User: The target is the cold shock domain-containing protein from Rhodococcus rhodochrous.

Target sequence: MTSRGVVRFWRREDGWGAIDCVQTPGGCWVHFSEVEIDGFRALDPGQEVDFEWQKPTGRVEGFAFMATQVRPVRAEHDR

Starting nanobody, numbered sequentially along the chain: EVQLVESGGGLVQPGGSLRLSCAASGFTFSDYFMSWVRQAPGKGLEWVSYILSDGSRSNYADSVKGRFTISRDNSKNTLYLQMNSLRAEDTASYYCARGSVGGGGYAVWGQGTLVTVSS

Folding the sequences together gives this model.
Amino acid sequence: MTSRGVVRFWRREDGWGAIDCVQTPGGCWVHFSEVEIDGFRALDPGQEVDFEWQKPTGRVEGFAFMATQVRPVRAEHDR
Amino acid sequence: EVQLVESGGGLVQPGGSLRLSCAASGFTFSDYFMSWVRQAPGKGLEWVSYILSDGSRSNYADSVKGRFTISRDNSKNTLYLQMNSLRAEDTASYYCARGSVGGGGYAVWGQGTLVTVSS
């Protein structure tokens, strides 16, 4: 299921970060390999993204959710 | 003490297969996602694959996707990498790591096991 969230932080040295979303309380862990961007796969705090998520049985870096298929959101210019 | 010990490397012909193992001790293995990384002679570290703590998600570098399979057995505290269709460019020391090592952070990793793919 596709959700929209905002990047909380990104650890460039470690290649992972977190996304906040109302559907995933506590946030989603995201590995750089799950980010769908041409070139260097990284995100920036405050960046809006569309993503899929799942709830592993354990935690990942303290997060109960993890994100996949993470894509930056482009602003709409026309309605 | 936290330890990761890789094994299963060796000399193999192009097109061959190897299965690497990583024995973990000193921590609750099932709480951590694990990664494989490799370092070719004279090159930097290259991320190969990761697998979630419960095994429900894994992912691969494009260079190995479709040929390598990461897996884990939490009852044996062991991480695996099944490497098929090996190529000369897969020659490297292979390391398992607790967590991500994409940027050279402070992840815990082992001493490595050498894989040589050569005629």

Expert: All structures and outcomes here come from computed predictions, not from measurements.

User: What happens if the binder changes Arg57 to Tyr in CDR2 and Gly103 to Tyr in CDR3?

Expert: Predicted affinity stays about level, so the starting design remains the incumbent. Position 57 trades its salt bridge with target Glu34 for a hydrogen bond and extra packing. Where Gly103 only grazes target Asp14, Tyr103 hydrogen-bonds to the target's Trp10 and Arg41 backbone and lies against Phe32 and Phe40. Binder Asp62 also gains a salt bridge to target Arg41, yet these additions bring no net benefit.

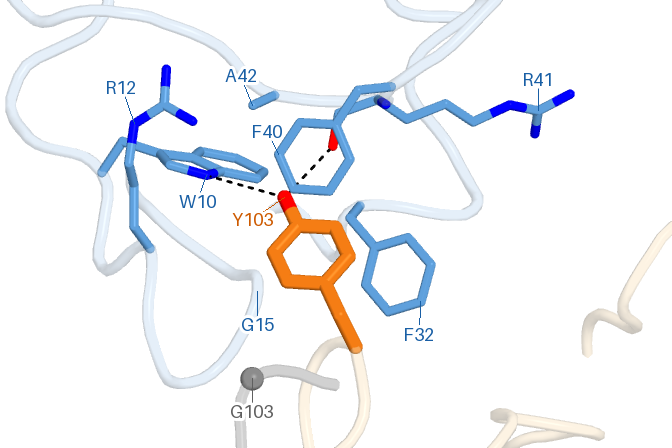
Gly103 to Tyr, with the old binder overlaid on the new pose, the old residue gray, the new one orange and target residues including Trp10, Phe32, Phe40 and Arg41 blue. These views use one predicted model apiece and draw its polar contacts as dashes; only those that persist from model to model count as bonds in the text.

User: What about Gly102 to Gln and Gly105 to Arg, both in CDR3?

Expert: Predicted affinity rises, and this candidate becomes the incumbent. Both glycines only skim the target. Gln102 now rests against target Gly15, Phe32 and Phe40, while Arg105 just brushes target Asp14. Covering that aromatic patch is a plausible source of the gain, though the paired changes share the credit.

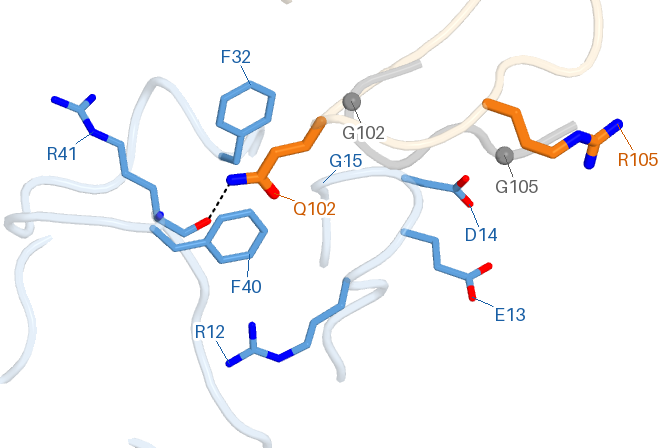
Gly102 to Gln and Gly105 to Arg, near target Asp14, Gly15, Phe32 and Phe40.

User: From there, how do Arg57 to Tyr and Gln102 to Leu fare?

Expert: Predicted affinity falls. Tyr57 again replaces the salt bridge to target Glu34 with a hydrogen bond. Leu102 keeps target Phe32 and meets Asp14, but gives up Gly15 and Phe40. Binder Ser56 also loses its hydrogen bond to target Gln54, so the cost may be spread over both loops.

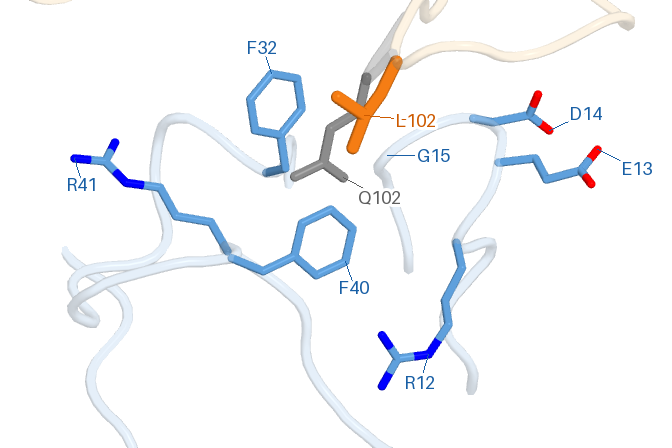
Gln102 to Leu, beside target Asp14, Gly15, Phe32 and Phe40.

User: And Tyr50 to Val with Leu52 to Glu, in CDR2?

Expert: Predicted affinity falls sharply, and no reliable binding arrangement emerges. In the incumbent, Tyr50 lies against target Trp29 and His31 and hydrogen-bonds to Glu34, while Leu52 nestles among target Trp29, Pro56, Val60 and Met66. Removing the ring and putting a charge into that hydrophobic patch could each be costly.

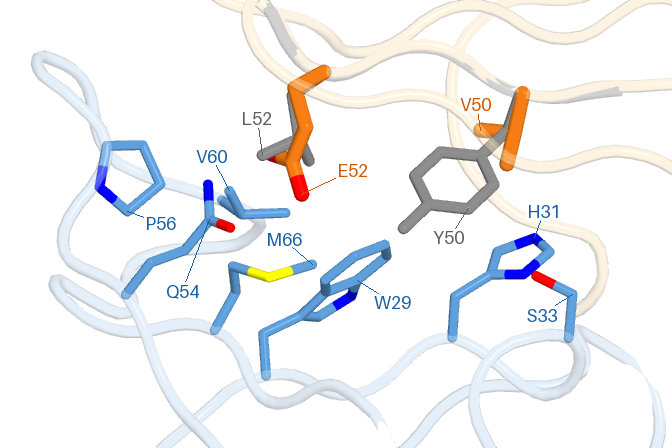
Tyr50 to Val and Leu52 to Glu, overlaid on the incumbent's pose by target Trp29, His31, Pro56, Val60 and Met66.

User: What do Asp31 to Glu in CDR1 and Tyr50 to His do?

Expert: They bring a large decrease in predicted affinity, with the binder's placement uncertain. Asp31 hardly reaches target Arg59, so suspicion falls more on position 50. Histidine is aromatic but shorter than tyrosine, and may be unable to pack on target Trp29 while reaching Glu34.

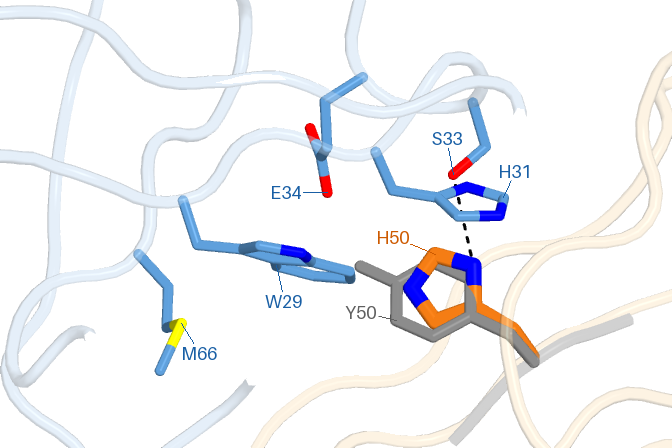
Tyr50 to His, with target Trp29, His31 and Glu34.

User: Suppose Arg57 to Tyr comes with Gln102 to Asp.

Expert: Predicted affinity decreases steeply. Asp102 makes no lasting contact, leaving the target's Gly15, Phe32 and Phe40; a short carboxylate probably suits an aromatic patch near target Asp14 poorly. Tyr57 hydrogen-bonds to target Glu34 but loses the salt bridge and the contact with Thr68. Hydrogen bonds from binder Asp54 to the target's Thr57 backbone and from binder Ser56 to target Gln54 also disappear.

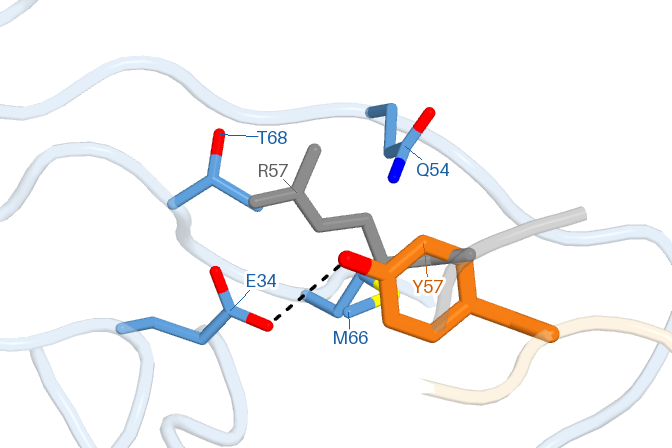
Arg57 to Tyr, among target Glu34, Gln54, Met66 and Thr68.

User: How about Asn59 to Ile in CDR2 with Gln102 to Tyr?

Expert: The result is a large fall in predicted affinity. Tyr102 keeps the aromatic patch and adds hydrogen bonds to the backbone of target Asp14 and Arg41. Isoleucine, however, cannot reproduce Asn59's hydrogen bonds to the side chain and backbone of target Ser33, and makes only glancing contact. That loss may outweigh the CDR3 additions, although neither change appears alone.

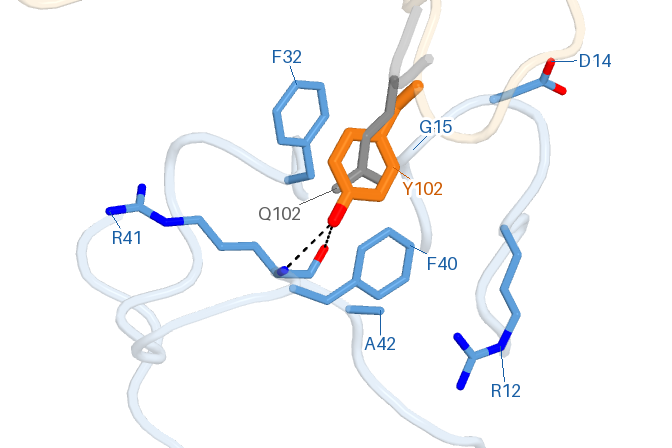
Gln102 to Tyr, near target Asp14, Phe32, Phe40 and Arg41.

User: What does Arg57 to Leu do by itself?

Expert: Predicted affinity falls a long way, and the complex has no dependable geometry. Arg57 pairs with target Glu34 while lying against Met66 and Thr68. Leucine offers hydrophobic surface but nothing for the carboxylate. Since tyrosine hydrogen-bonds to Glu34 and is tolerated in the first candidate, a polar partner for that residue seems important.

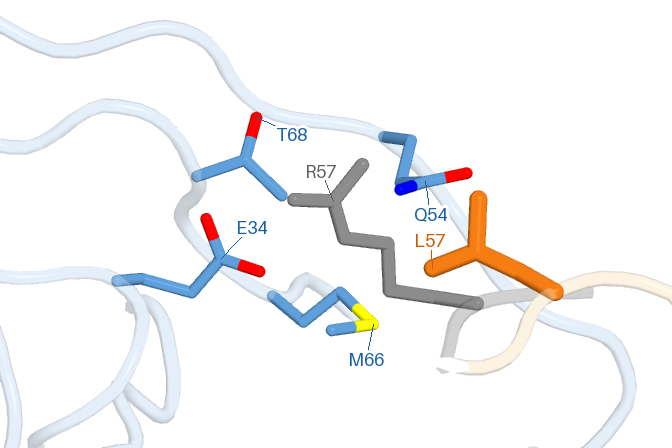
Arg57 to Leu, with target Glu34, Met66 and Thr68.

User: And Asp54 to Ile in CDR2 with Val101 to Arg in CDR3?

Expert: Predicted affinity decreases. Ile54 still touches target Thr57 but lacks aspartate's hydrogen bonds to it, and binder Ser56 lets go of target Gln54. Arg101 forms a salt bridge with target Glu13, where valine offers little contact, but this apparently fails to make up for the losses.

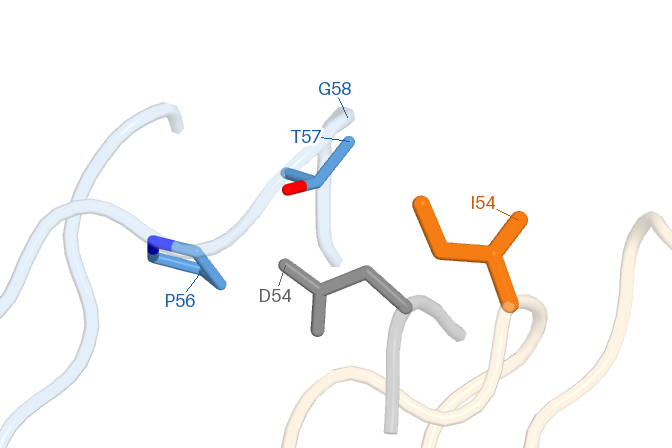
Asp54 to Ile, beside target Pro56, Thr57 and Gly58.

User: What follows from Tyr50 to Val and Arg105 to Lys?

Expert: A steep fall in predicted affinity follows, without a trustworthy model of the complex. Lysine preserves the charge of a residue that merely grazes target Asp14. Valine removes both the ring against target Trp29 and His31 and the hydroxyl bonded to Glu34, making it the likelier cause.

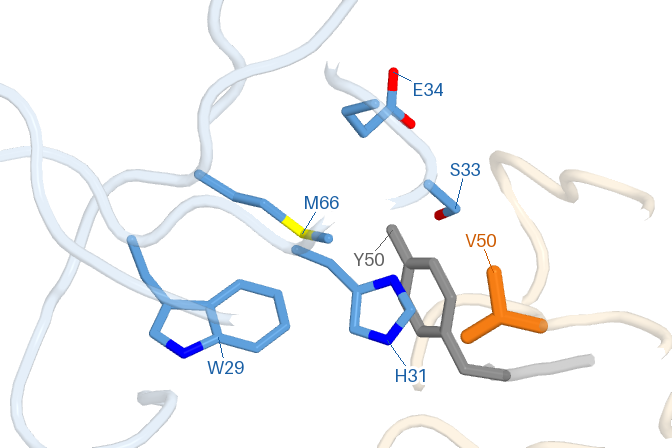
Tyr50 to Val, facing target Trp29, His31 and Glu34.

User: How does Tyr50 to Leu do alongside Ser100 to Leu in CDR3?

Expert: Predicted affinity decreases greatly, and the binder cannot be placed reliably. In the incumbent, Ser100 hydrogen-bonds to the backbone of target Asp14 and touches Trp16, while Tyr50 bonds to target Glu34. Both changes remove a hydroxyl, and hydrophobic bulk does not appear to compensate.

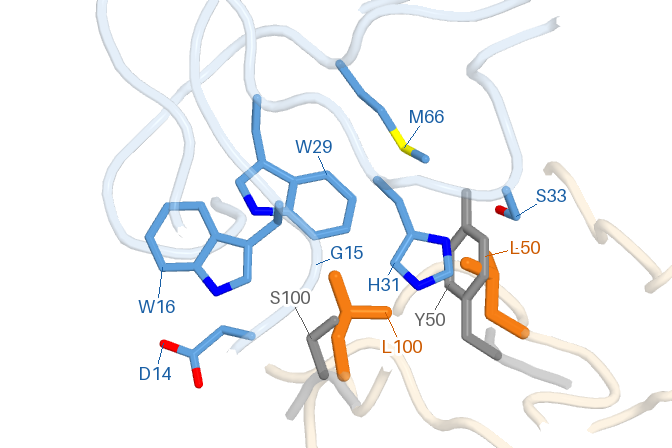
Tyr50 to Leu and Ser100 to Leu, with target Asp14, Trp16, Trp29 and His31.

User: What about Phe33 to Trp in CDR1?

Expert: Predicted affinity rises sharply, making this the new incumbent. Phe33 contacts target Trp29, Val60 and Glu61. Trp33 keeps Trp29 and Val60, extends to target Trp16 and His31, and hydrogen-bonds to Glu61. The larger indole probably fills this aromatic surface better, and its NH supplies a donor that phenylalanine lacks. The gain belongs to this lone change, and comes even though binder Gln102 loses contact with target Phe32.

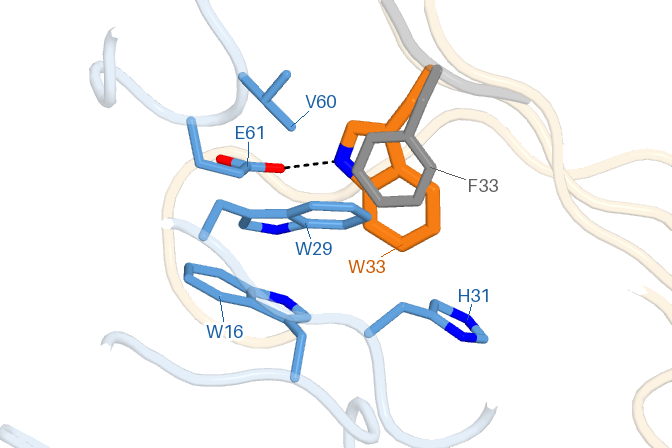
Phe33 to Trp, among target Trp16, Trp29, His31, Val60 and Glu61.

User: What happens with Gly99 to Asn and Val101 to His in CDR3?

Expert: Predicted affinity falls. Position 99 only brushes target Glu61 before and after, while His101 turns valine's faint contact with Glu61 into packing and a hydrogen bond. Binder Asn59 also gains a hydrogen bond to target Glu34. The contacts do not explain the decrease.

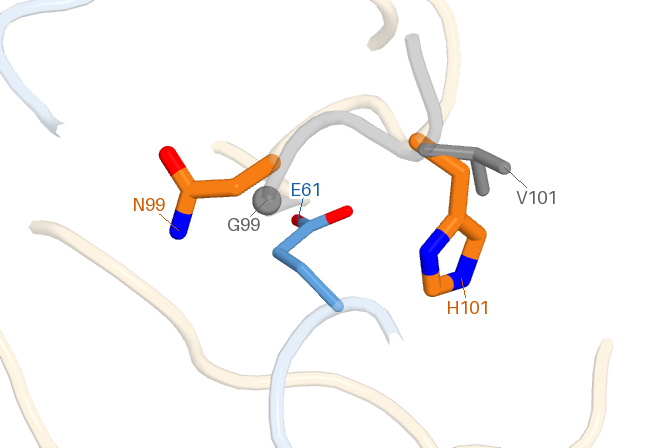
Gly99 to Asn and Val101 to His, near target Glu61.

User: And Leu52 to Phe with Gly104 to Ala in CDR3?

Expert: There is a large decrease in predicted affinity. Phe52 meets the same target residues as leucine, namely Trp29, Pro56, Val60 and Met66. Ala104 loses glycine's backbone hydrogen bond to target Asp14, and binder Trp33 loses target Trp16. Crowding at 52 or a shifted CDR3 backbone could be responsible.

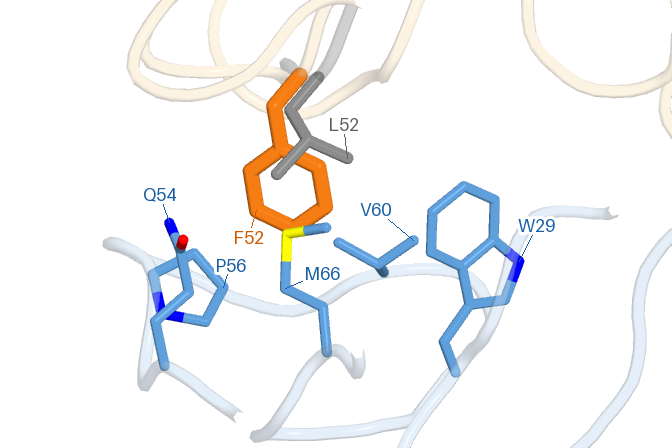
Leu52 to Phe, with target Trp29, Pro56, Val60 and Met66.

User: How do Trp33 to Phe and Arg57 to Tyr compare with the incumbent?

Expert: Predicted affinity falls heavily. Phe33 retains only target Trp29, giving up Trp16, His31, Val60 and the bond to Glu61. Tyr57 again exchanges the salt bridge to target Glu34 for a hydrogen bond. Binder Ser100 gains hydrogen bonds, but undoing the tryptophan probably dominates, given its earlier effect alone.

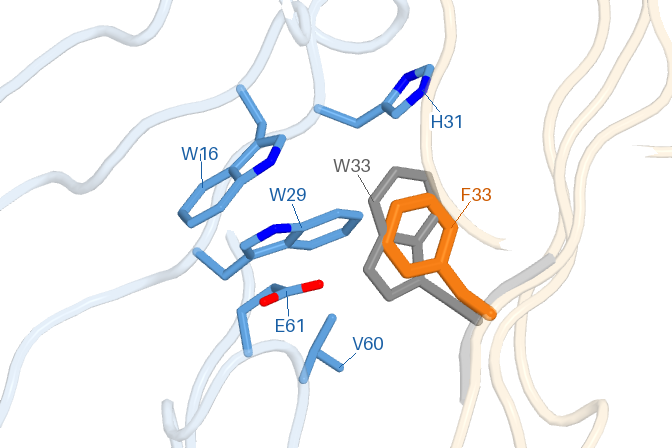
Trp33 to Phe, beside target Trp16, Trp29, His31, Val60 and Glu61.

User: What does Tyr50 to Thr do?

Expert: Predicted affinity decreases sharply, leaving no well-defined complex. This candidate isolates position 50. Threonine has a hydroxyl, but is probably too short to carry it to target Glu34, and it has no ring to lay against Trp29 and His31.

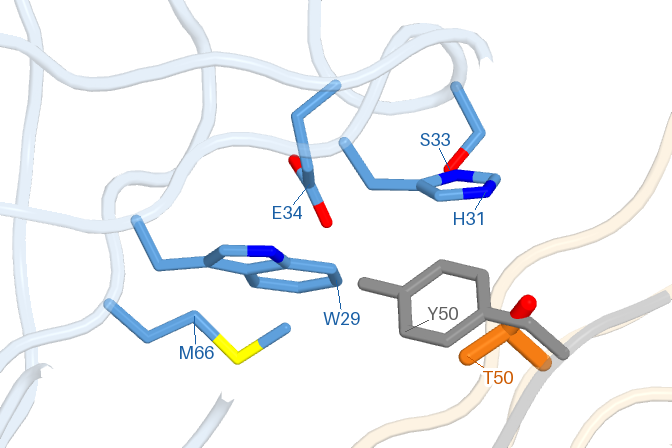
Tyr50 to Thr, near target Trp29, His31 and Glu34.

User: And Tyr50 to Leu together with Arg57 to Thr?

Expert: Again predicted affinity falls steeply, and the binding geometry is unresolved. The incumbent grips target Glu34 through Tyr50's hydrogen bond and Arg57's salt bridge. These shorter replacements presumably lose that grip, along with some packing on target Trp29, His31 and Met66.

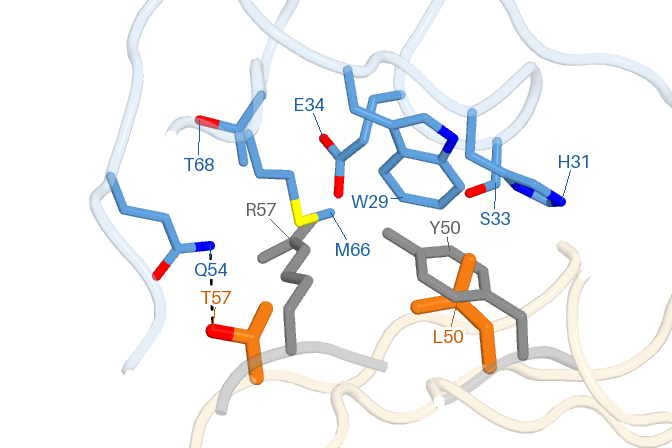
Tyr50 to Leu and Arg57 to Thr, with target Trp29, His31, Glu34, Met66 and Thr68.

User: What about Asp54 to Asn and Asn59 to Tyr?

Expert: Predicted affinity decreases by a wide margin, with no credible placement to inspect. Asp54 hydrogen-bonds to the backbone of target Thr57, and Asn59 to target Ser33. Asparagine at 54 keeps the shape but drops the charge, while tyrosine at 59 may be too bulky for its polar site. Either could contribute.

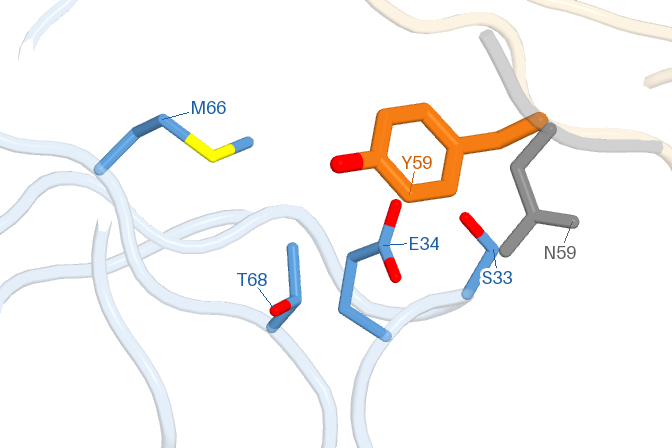
Asn59 to Tyr, overlaid on the incumbent's pose by target Ser33, Glu34, Met66 and Thr68.

User: How do Tyr32 to His in CDR1 and Ser53 to Gly in CDR2 fare?

Expert: Predicted affinity increases, and the candidate takes over as incumbent. Position 32 has no persistent target contact in either form, and Gly53 gives up serine's faint touch on target Arg59. Direct contacts do not account for the gain; an effect on loop shape is only a possibility.

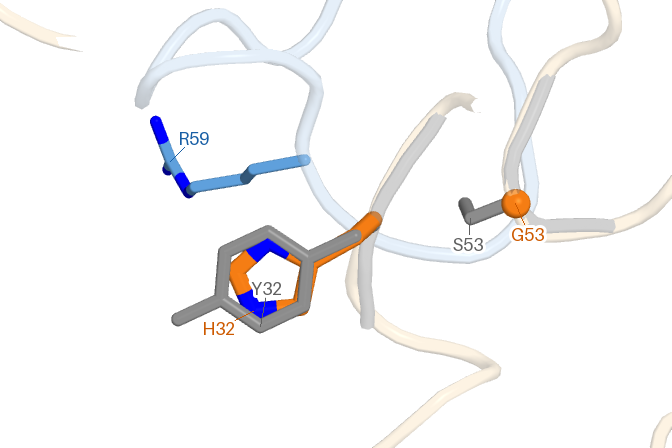
Tyr32 to His and Ser53 to Gly, with target Arg59.

User: Which design is best overall?

Expert: That last incumbent is, with a large increase in predicted affinity over the start and a confidently modelled interface. It carries Tyr32 to His, Phe33 to Trp, Ser53 to Gly, Gly102 to Gln and Gly105 to Arg.

Final sequence: EVQLVESGGGLVQPGGSLRLSCAASGFTFSDHWMSWVRQAPGKGLEWVSYILGDGSRSNYADSVKGRFTISRDNSKNTLYLQMNSLRAEDTASYYCARGSVQGGRYAVWGQGTLVTVSS

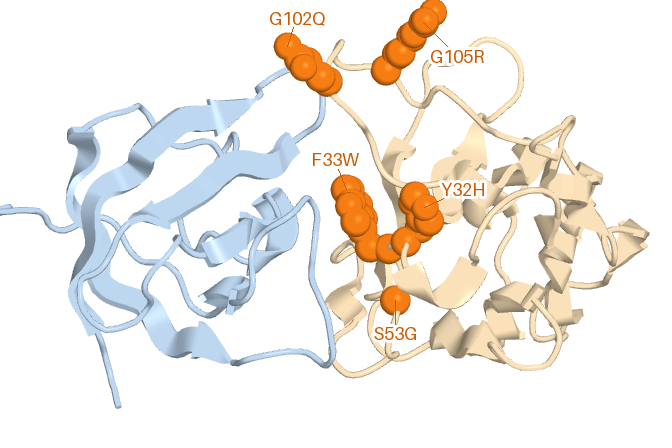
The final complex, with the target pale blue, the binder pale orange and side chains that differ from the start as orange spheres.

User: What does this target want from a binder?

Expert: The predictions favor aromatic and hydrophobic cover around target Trp29 and His31, supplied mainly from outside CDR3. Binder position 33 does best with tryptophan, which spans that surface and bonds to target Glu61. Position 50 needs tyrosine, apparently for both its ring and its reach to target Glu34; every candidate with Val, His, Leu or Thr there loses heavily. Binder Leu52 fits the patch by target Pro56, Val60 and Met66, and framework Trp47 covers target His31, Phe32 and Ser33.

Around that core, they favor keeping the binder's polar partners: Arg57 for target Glu34, Asn59 for target Ser33, Asp54 for target Thr57 and Ser56 for target Gln54. Binder Gln102 with Arg105, and His32 with Gly53, are supported only as pairs.

The predictions argue against leucine at 57 and show no advantage for tyrosine there. From combined changes, they also caution against charge or extra bulk at 52, Ile or Asn at 54, Ile or Tyr at 59, and Leu or Asp at 102. Above all, they favor preserving the CDR2 hydrogen bonds and salt bridge over trading them for new CDR3 contacts.